The starting design was an 83-residue helical minibinder directed at the protein component of ribonuclease P from Thermodesulforhabdus norvegica. Every structure and binding outcome described here was computed, and none was measured.

Target sequence: MDKAISEKRQYRFRPYERLRRRSEFELVRKEGSRFKGKTFILNYMESGNSFHRLGIIVPGKYYRKAVQRNRIKRCVREWFRTHKHDLKTPGKDLVVVALPGRQDFSCKSVMKELSDLCRRAGLMNWEG

Starting binder sequence: DEEEEEKFEKYKRYVKYRLKYLRERVEGFPEPRRSILYKMLDSIEKKLDESRPKSKEEAEKFEQSIAKQLDKLMELIDEEEEQ

Modelled complex:
């Protein structure tokens, strides 16, 4: 296996990196650290692993159309897939909750806000 | 101090909660794999129960040690479920 294939696998969003149980979502939101941005709330806890995990909540009461909810989730997953190695260790369980607000967004703006939230939380270094 | 102690207790509670669900996944595995994985789960839980770090640095080292063990455990569980 060459180096290019190994690097591509490192940027996948793996099943074990997903928060799967409602109770995990609830615990991270209840007891984790919380940082609020314009479009998202970031909650996090130490994962207990060396790798990071992600859970995403896009409330139907704020985002009525399924295509809209799925697009937001896709952007957040893409951010995680491409930026997870920039997060500080040990691993974090991240729960990203979409807030009501503007409906016209780009994945670029989503990813920028998520990175900014992580920097504010002390989870990412900034290139100062 | 009190903030660091509370943070560590939340960490332990969360990881123990995750261990509970990993036990549920392992329950249906065939022997001898189930027993081997149960021993690994028991070892991690015992370490969590007994841990009393006296500084932020001790807590971080403990968390890193647990992370290595939990990573290996989850890898083995995932491999078994793929069969």
């Amino acid at each position: 296996m060459d180096k290019a294939i190994s690097e591509k696998r490192q940027y996948r969003f793996r099943p074990y990196e997903r928060l799967r149980r409602r109770s995990e979502f609830e615990l991270v939101r209840k007891e984790g650290s919380r940082f609020k941005g314009k479009t998202f709330i970031l909650n996090y806890m130490e994962s207990g692993n060396s790798f990071h995990r992600l859970g995403i909540i896009v409330p139907g009461k704020y985002y009525r159309k399924a295509v809209q909810r799925n697009r937001i989730k896709r952007c957040v997953r893409e951010w995680f897939r491409t930026h997870k190695h920039d997060l500080k260790t040990p691993g974090k369980d991240l729960v990203v909750v979409a807030l009501p607000g503007r409906q016209d967004f780009s994945c670029k703006s989503v990813m920028k806000e998520l990175s900014d939230l992580c920097r504010r939380a002390g989870l990412m270094n900034w290139e100062g | 101090d009190e903030e660091e102690e509370e943070k560590f207790e939340k960490y332990k509670r969360y990881v123990k909660y995750r261990l509970k669900y990993l036990r549920e996944r392992v329950e249906g595995f065939p022997e001898p794999r189930r027993s081997i994985l149960y021993k690994m789960l028991d070892s991690i839980e015992k370490k969590l129960d007994e841990s009393r770090p006296k500084s932020k640095e001790e807590a971080e080292k403990f968390e890193q040690s647990i992370a290595k063990q939990l990573d290996k455990l989850m890898e083995l569980i995932d491999e078994e479920e793929e069969q």

The binder met the target with helices 1 and 3. On helix 1, Y14 lay against target L27, V28 and M45 and hydrogen-bonded to target D93, while Y17 rested on target S23 and L27. Charged residues surrounded this patch: binder K10 and R13 met target E31, and binder E24 formed a salt bridge with target R21, which binder Y21 also touched. Binder R18 paired with the target's own E24 and reached the target loop running from S47 to F51. Helix 3 lay along that loop through A67, L70, D71 and M74.

Each mutant was compared with the parent, meaning the best design at that point. Swaps always refer to binder positions.

## Mutant 1: M74V

With M74V, on helix 3, predicted binding was essentially unchanged. Methionine had rested against target F51, whereas the shorter, branched valine only grazed target Y16, N49 and F51. Several light touches may have made up for the firmer one that was lost. The starting design remained the parent.

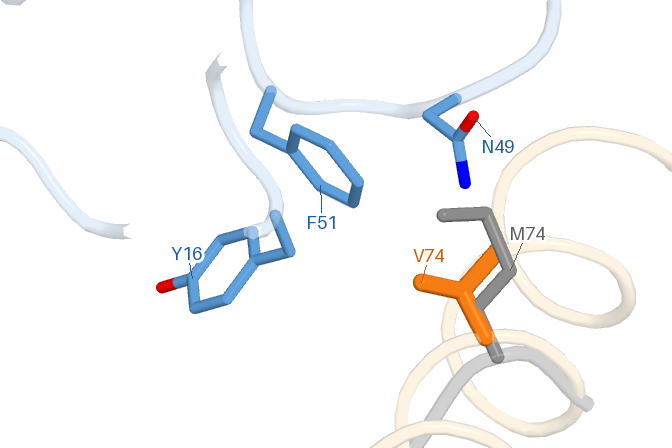
M74V beside target Y16, N49 and F51, with the old side chain in gray, the new one in orange and target residues in blue. In every panel, a dashed line is a polar contact in that particular model; the text counts only contacts that most of the models share.

## Mutant 2: R18Q/L70P

R18Q/L70P was predicted to bind far worse and was dropped. In the parent, R18 on helix 1 formed a salt bridge with target E24 and hydrogen bonds to target N49 and the S47 backbone, while L70 on helix 3 lay on target G48 and N49. The mutant could not be placed reliably on the target. Glutamine lacks arginine's charge and reach, and proline tends to break a helix, so either swap could have been responsible.

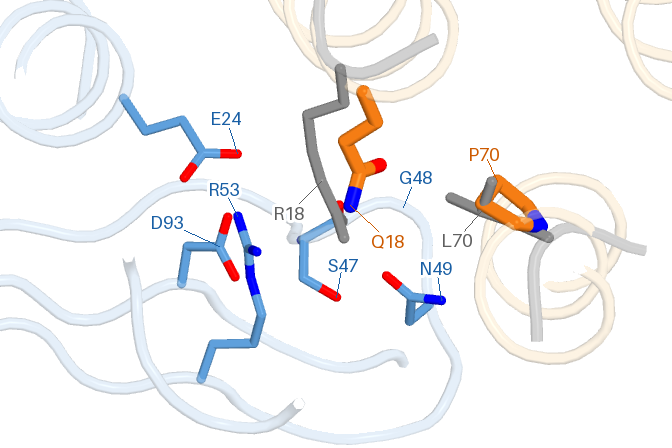
R18Q/L70P laid onto the parent's pose, with target E24, S47, G48, N49, R53 and D93.

## Mutant 3: Y17L/M74V

Y17L/M74V came out ahead in the prediction and became the parent. On helix 1, Y17 had hydrogen-bonded to target S23 and touched S23 and L27. Leucine gave up the hydrogen bond and sat against target S23 and E24, while V74 met target Y16 in place of F51. Binder Y14 and Y21 also gained contact with target E24, although A67 lost touch with target S50 and D71 lay less closely against target N49.

Since M74V alone had been neutral, the gain probably came from Y17L, by itself or together with the valine. The smaller leucine may have let helix 1 settle closer to the target helix opposite.

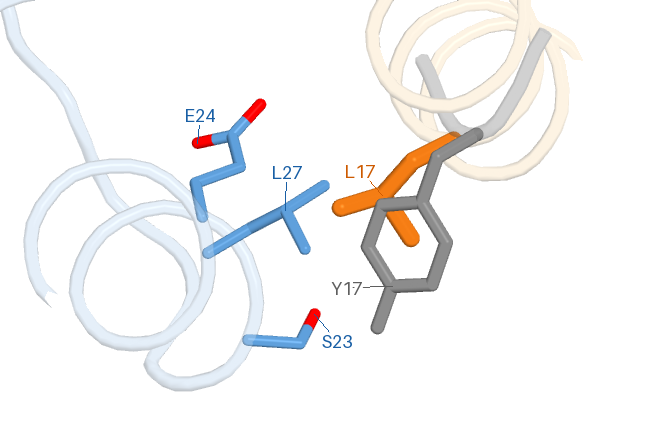
Y17L with target S23, E24 and L27.

## Mutant 4: K10L

Predicted binding was sharply reduced by K10L, and the parent was kept. The helix 1 lysine had lain against target E31, and with leucine there, no dependable binding arrangement emerged. Lysine offers a long, flexible chain with a positive tip, which plausibly suits this acidic neighbour in a way that a purely nonpolar group cannot.

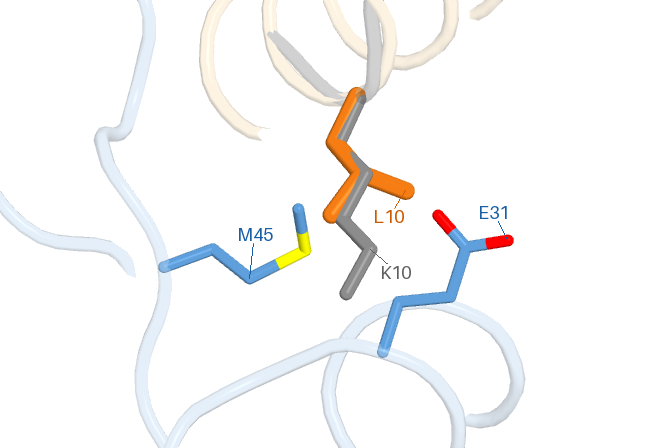
K10L laid onto the parent's pose, near target E31 and M45.

## Mutant 5: L70M

L70M was predicted to boost binding greatly and was carried forward. Leucine on helix 3 had touched target G48 and N49. Methionine kept the G48 contact and added a backbone hydrogen bond with N49. Glycine leaves the loop's main chain exposed, and a flexible, unbranched side chain may have fitted over it more easily, allowing the approach needed for that bond.

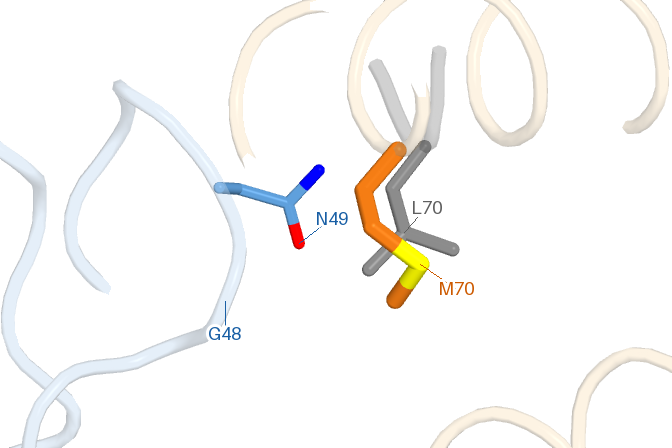
L70M against target G48 and N49.

## Mutant 6: R18G/E24K

The helix 1 pair R18G/E24K made a much poorer predicted binder and was discarded. Binder R18 had hydrogen-bonded to target S47 and N49 and lain against target R53, and binder E24 had paired with target R21. The mutant's position on the target was left uncertain. Glycine removes the side chain and destabilizes helices, while lysine would turn an attraction to target R21 into a repulsion. This mutant could not separate the two effects.

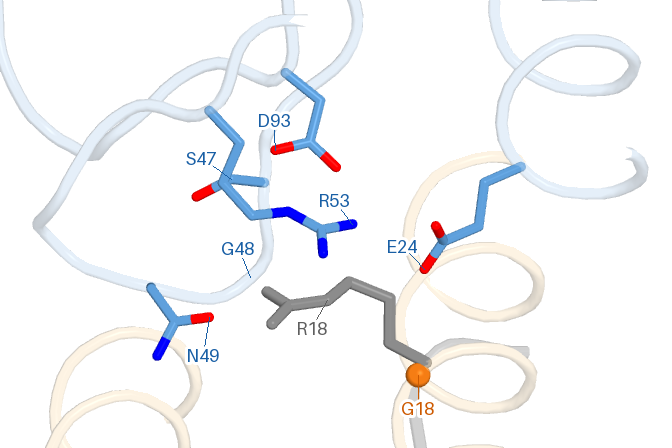
R18G laid onto the parent's pose, with target E24, S47, N49 and R53 among the residues drawn.

## Mutant 7: K39A/A67I

K39A/A67I came out about level in the prediction, so the parent stayed. Position 39, on helix 2, had no lasting contact with the target as either residue. On helix 3, A67 had touched target N49, and isoleucine extended this to target S50 and P90. Meanwhile binder D71 lost contact with target F51, and binder E63 was no longer close to the like-charged target E46. These gains and losses may have cancelled out.

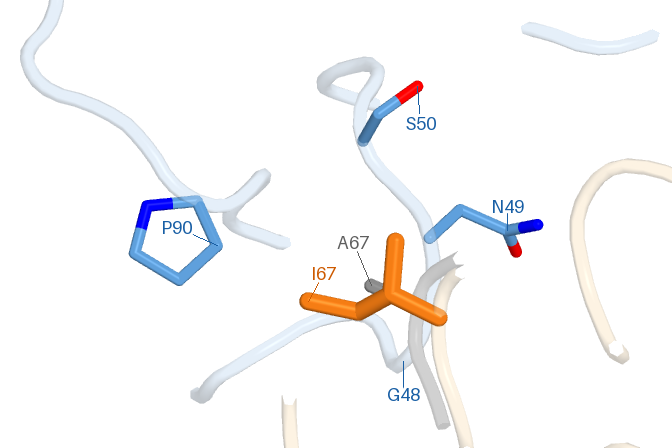
A67I with target G48, N49, S50 and P90.

## Mutant 8: E24I

E24I fell far behind in the prediction and was not kept. It removed the helix 1 carboxylate that had paired with target R21, and no well-defined complex was obtained. As a lone swap, it pointed to binder E24 itself as important. Neither isoleucine nor the lysine tried earlier can form a salt bridge with arginine, which may explain both results.

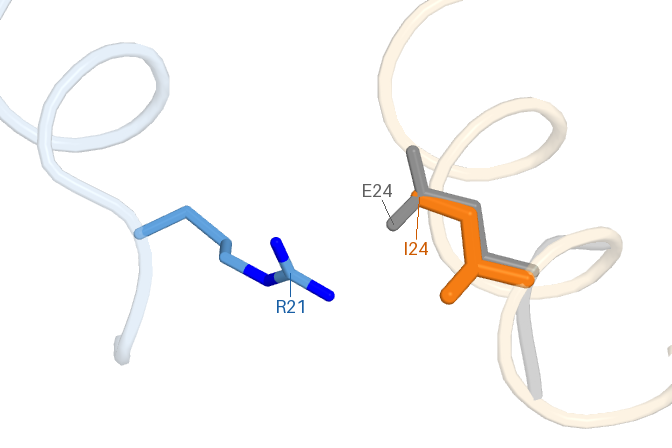
E24I laid onto the parent's pose, opposite target R21.

## Mutant 9: A67Q

A67Q was predicted to diminish binding severely, leaving the parent in place. Alanine had sat against target N49, but the glutamine mutant found no trustworthy placement. Size alone was an unlikely cause, because isoleucine had been tolerated. A long polar side chain may have been hard to accommodate against the loop without partners for its amide.

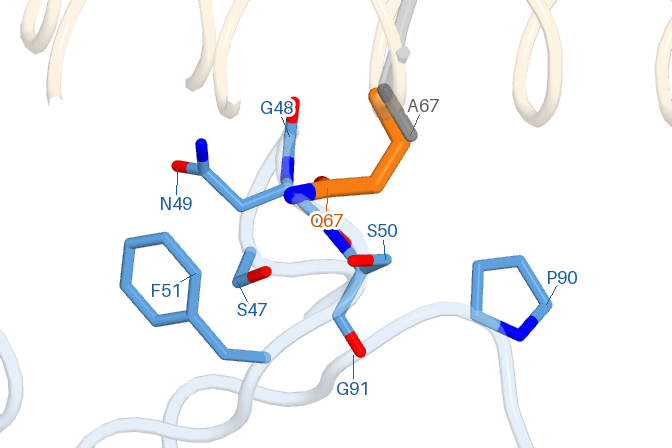
A67Q laid onto the parent's pose, by target S47 to F51, P90 and G91.

## Mutant 10: K10Y/D71S

For K10Y/D71S, predicted binding was greatly reduced, and neither swap was retained. Binder K10 had touched target E31. D71, on helix 3, had hydrogen-bonded to target N49 and S50, including the S50 backbone, and touched target F51. The modelled complex was too uncertain to show new contacts. Serine is shorter than aspartate and uncharged, so it might not sustain that network, but losing K10 had already been costly alone and could have sufficed here.

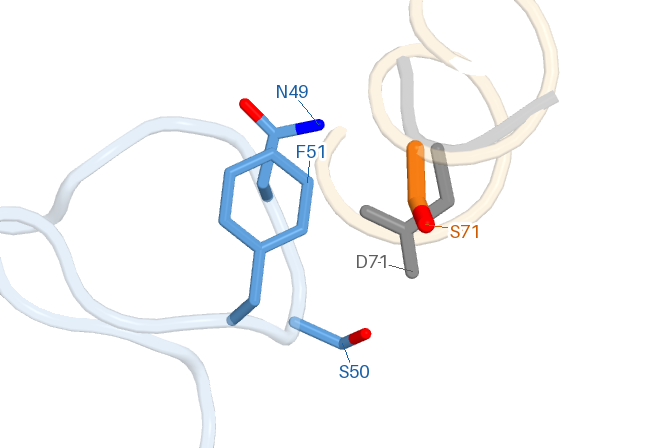
D71S laid onto the parent's pose, with target N49, S50 and F51.

## Mutant 11: E75Y

E75Y gave a better predicted binder, which became the parent. The glutamate on helix 3 had made no persistent contact, whereas tyrosine lay against target Y16 and F51. Farther along the binder, E82 gained a salt bridge with target R14. An aromatic ring probably suited these aromatic target residues better than a carboxylate did, extending the interface beside binder V74.

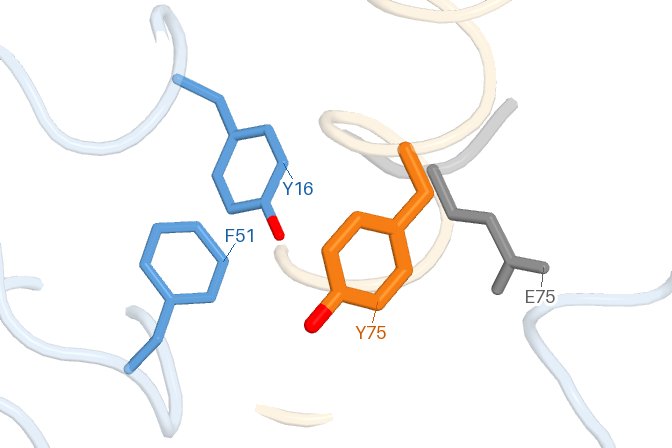
E75Y with target Y16 and F51.

## Mutant 12: K10G/Y75D

K10G/Y75D was predicted to bind much worse and was set aside. The parent's K10 had touched target E31, and its Y75 had touched target Y16 and F51. The mutant had no reliable docked position. Glycine stripped the side chain from an already sensitive site, and aspartate put a charge where the ring had been, so both may have contributed.

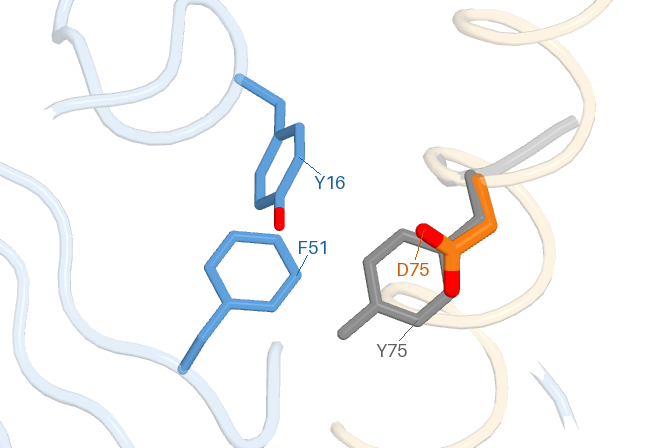
Y75D laid onto the parent's pose, next to target Y16 and F51.

## Mutant 13: L17E

L17E came out far behind in the prediction, and leucine stayed. It had lain on target S23 and E24, whereas glutamate hydrogen-bonded to S23 and touched S23 and L27, much as the original tyrosine had. Binder Y21 lost contact with target E24, V74 with target F51, and Y75 with target Y16. A negative charge near target E24 may have shifted the binder enough to loosen helix 3, outweighing the restored hydrogen bond.

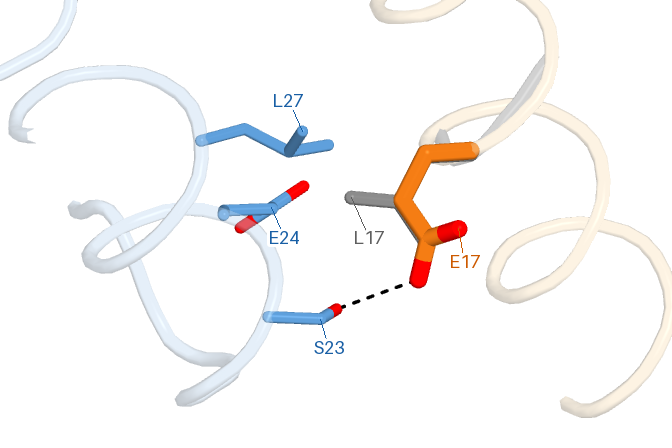
L17E with target S23, E24 and L27.

## Mutant 14: V74M

Restoring the starting residue through V74M strongly reduced predicted binding, so valine was retained. In this parent V74 touched target Y16 and F51, but methionine reached only F51. Binder Y75 lost contact with both rings, and the backbone hydrogen bond between binder M70 and target N49 disappeared. Methionine and valine had been interchangeable in the starting design. With M70 and Y75 now nearby, the longer side chain may have crowded its neighbours.

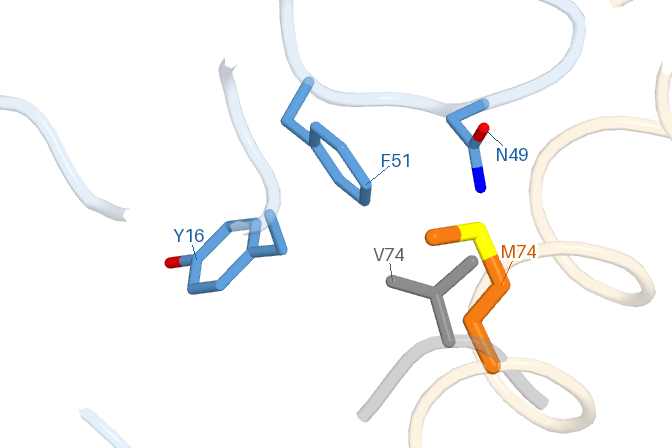
V74M beside target Y16, N49 and F51.

## Mutant 15: A67L

A67L was a far poorer predicted binder and was dropped. Leucine kept alanine's contact with target N49 and added S50, but binder M70 came away from target G48. Leucine branches farther from the backbone than the tolerated isoleucine, so its shape may have disturbed the fit of M70 one helical turn away.

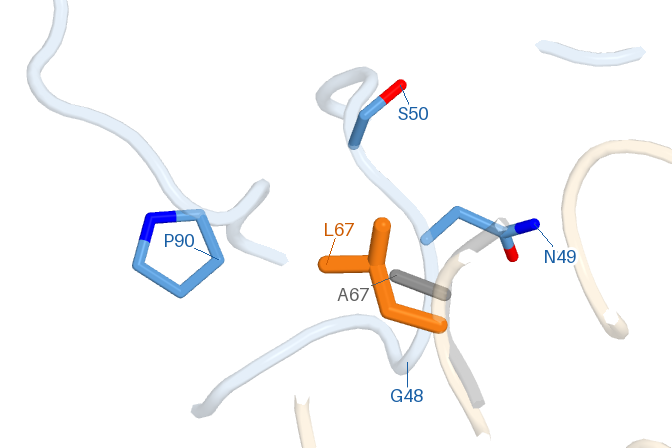
A67L with target G48, N49, S50 and P90.

## Mutant 16: Y21N/E63K

Predicted binding was improved by Y21N/E63K, and both swaps passed into the parent. On helix 1, Y21 had touched target R21 and E24 and hydrogen-bonded to target S23. Asparagine kept the R21 and S23 interactions and met target E24 with a hydrogen bond, while binder L17 gained contact with target L27. On helix 3, lysine replaced the like-charge pairing of E63 and target E46 with a salt bridge. Both changes made chemical sense, but neither was tested alone, so the credit could not be divided.

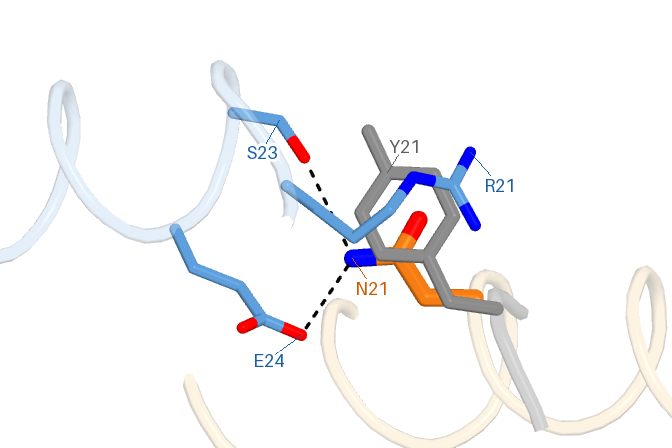
Y21N with target R21, S23 and E24.

## Mutant 17: M70I/V74A

M70I/V74A was predicted to diminish binding greatly and was not adopted. Isoleucine touched target G48 and N49 but, like the original leucine, lacked the backbone hydrogen bond seen with methionine. Alanine lost valine's contacts with target Y16 and F51. Binder D71 also let go of target N49, and Y75 of target Y16. Helix 3 appeared to sit less snugly, whether from branching at 70, lost bulk at 74, or both.

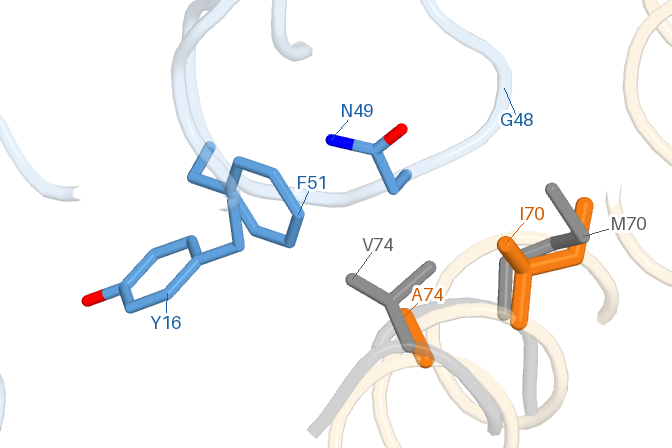
M70I/V74A with target Y16, G48, N49 and F51.

## Mutant 18: Y14S

With Y14S the design was predicted to bind far worse, and tyrosine was kept. This helix 1 residue had lain among target E24, L27, V28, M45 and D93, with hydrogen bonds to target R53 and D93. Serine managed only a hydrogen bond to the backbone of target E46. Binder N21 also lost its bond to target S23, and packing was lost between D71 and target N49 and between Y75 and target Y16. Tyrosine probably served as an anchor, its ring covering a nonpolar patch and its hydroxyl reaching polar partners.

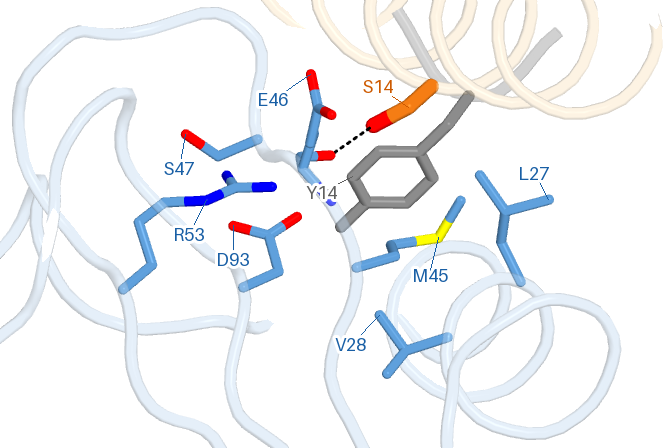
Y14S among target L27, V28, M45, E46, S47, R53 and D93.

## Mutant 19: L41I/A67I

L41I/A67I left predicted binding about the same and did not replace the parent. Position 41, on helix 2, made no sustained target contact before or after. I67 again reached beyond target N49 to S50 and P90, and binder Y11 gained contact with target E46, but Y75 came away from target Y16 and F51. As before, isoleucine at 67 seemed to bring a trade of contacts with no net benefit.

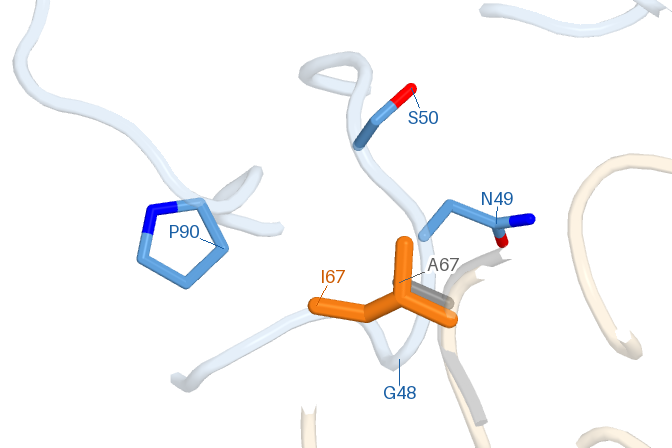
A67I near target G48, N49, S50 and P90.

## The resulting design

The best design overall was mutant 16, which carried Y17L/Y21N/E63K/L70M/M74V/E75Y relative to the start. It was predicted to bind far better than the starting design, and its interface was modelled with confidence.

Final binder sequence: DEEEEEKFEKYKRYVKLRLKNLRERVEGFPEPRRSILYKMLDSIEKKLDESRPKSKEEAEKFKQSIAKQMDKLVYLIDEEEEQ

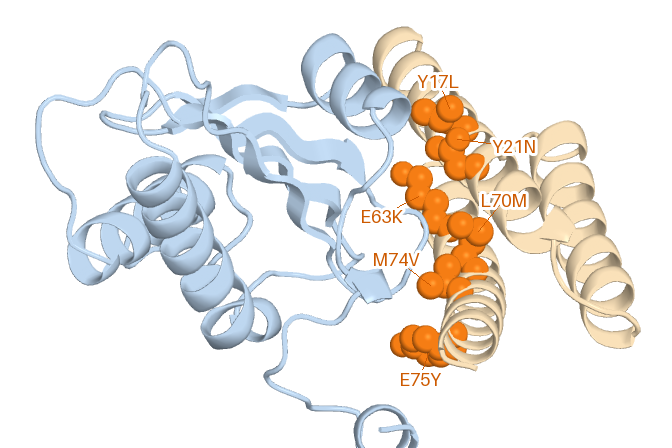
The whole final complex, with the target in pale blue, the binder in pale orange and side chains that differ from the start as orange spheres.

## What the target wanted from a binder

On binder helix 1, the predictions favored tyrosine at 14 for the target patch of L27, V28 and M45, flanked by lysine at 10 facing target E31 and glutamate at 24 facing target R21. Position 17 did best with a compact nonpolar leucine. Arginine at 18 hydrogen-bonded to the target loop, though it was only ever replaced alongside another swap. Asparagine at 21 was favored jointly with lysine at 63 on helix 3, opposite target E46.

Along the rest of helix 3, the predictions favored flexible methionine at 70 over target G48, with valine at 74 and an aromatic ring at 75 against target Y16 and F51. Aspartate at 71 supplied hydrogen bonds to target N49 and S50, but its contribution was not isolated. Alanine was enough at 67, where isoleucine was tolerated.

The clearest things to avoid, judging by the predictions for single swaps, were nonpolar replacements for the charges at binder 10 and 24, a small residue at 14, an acid at 17, glutamine or leucine at 67, and methionine at 74 once M70 and Y75 were present. A new local contact was a poor guide to predicted binding when contacts elsewhere were lost with it.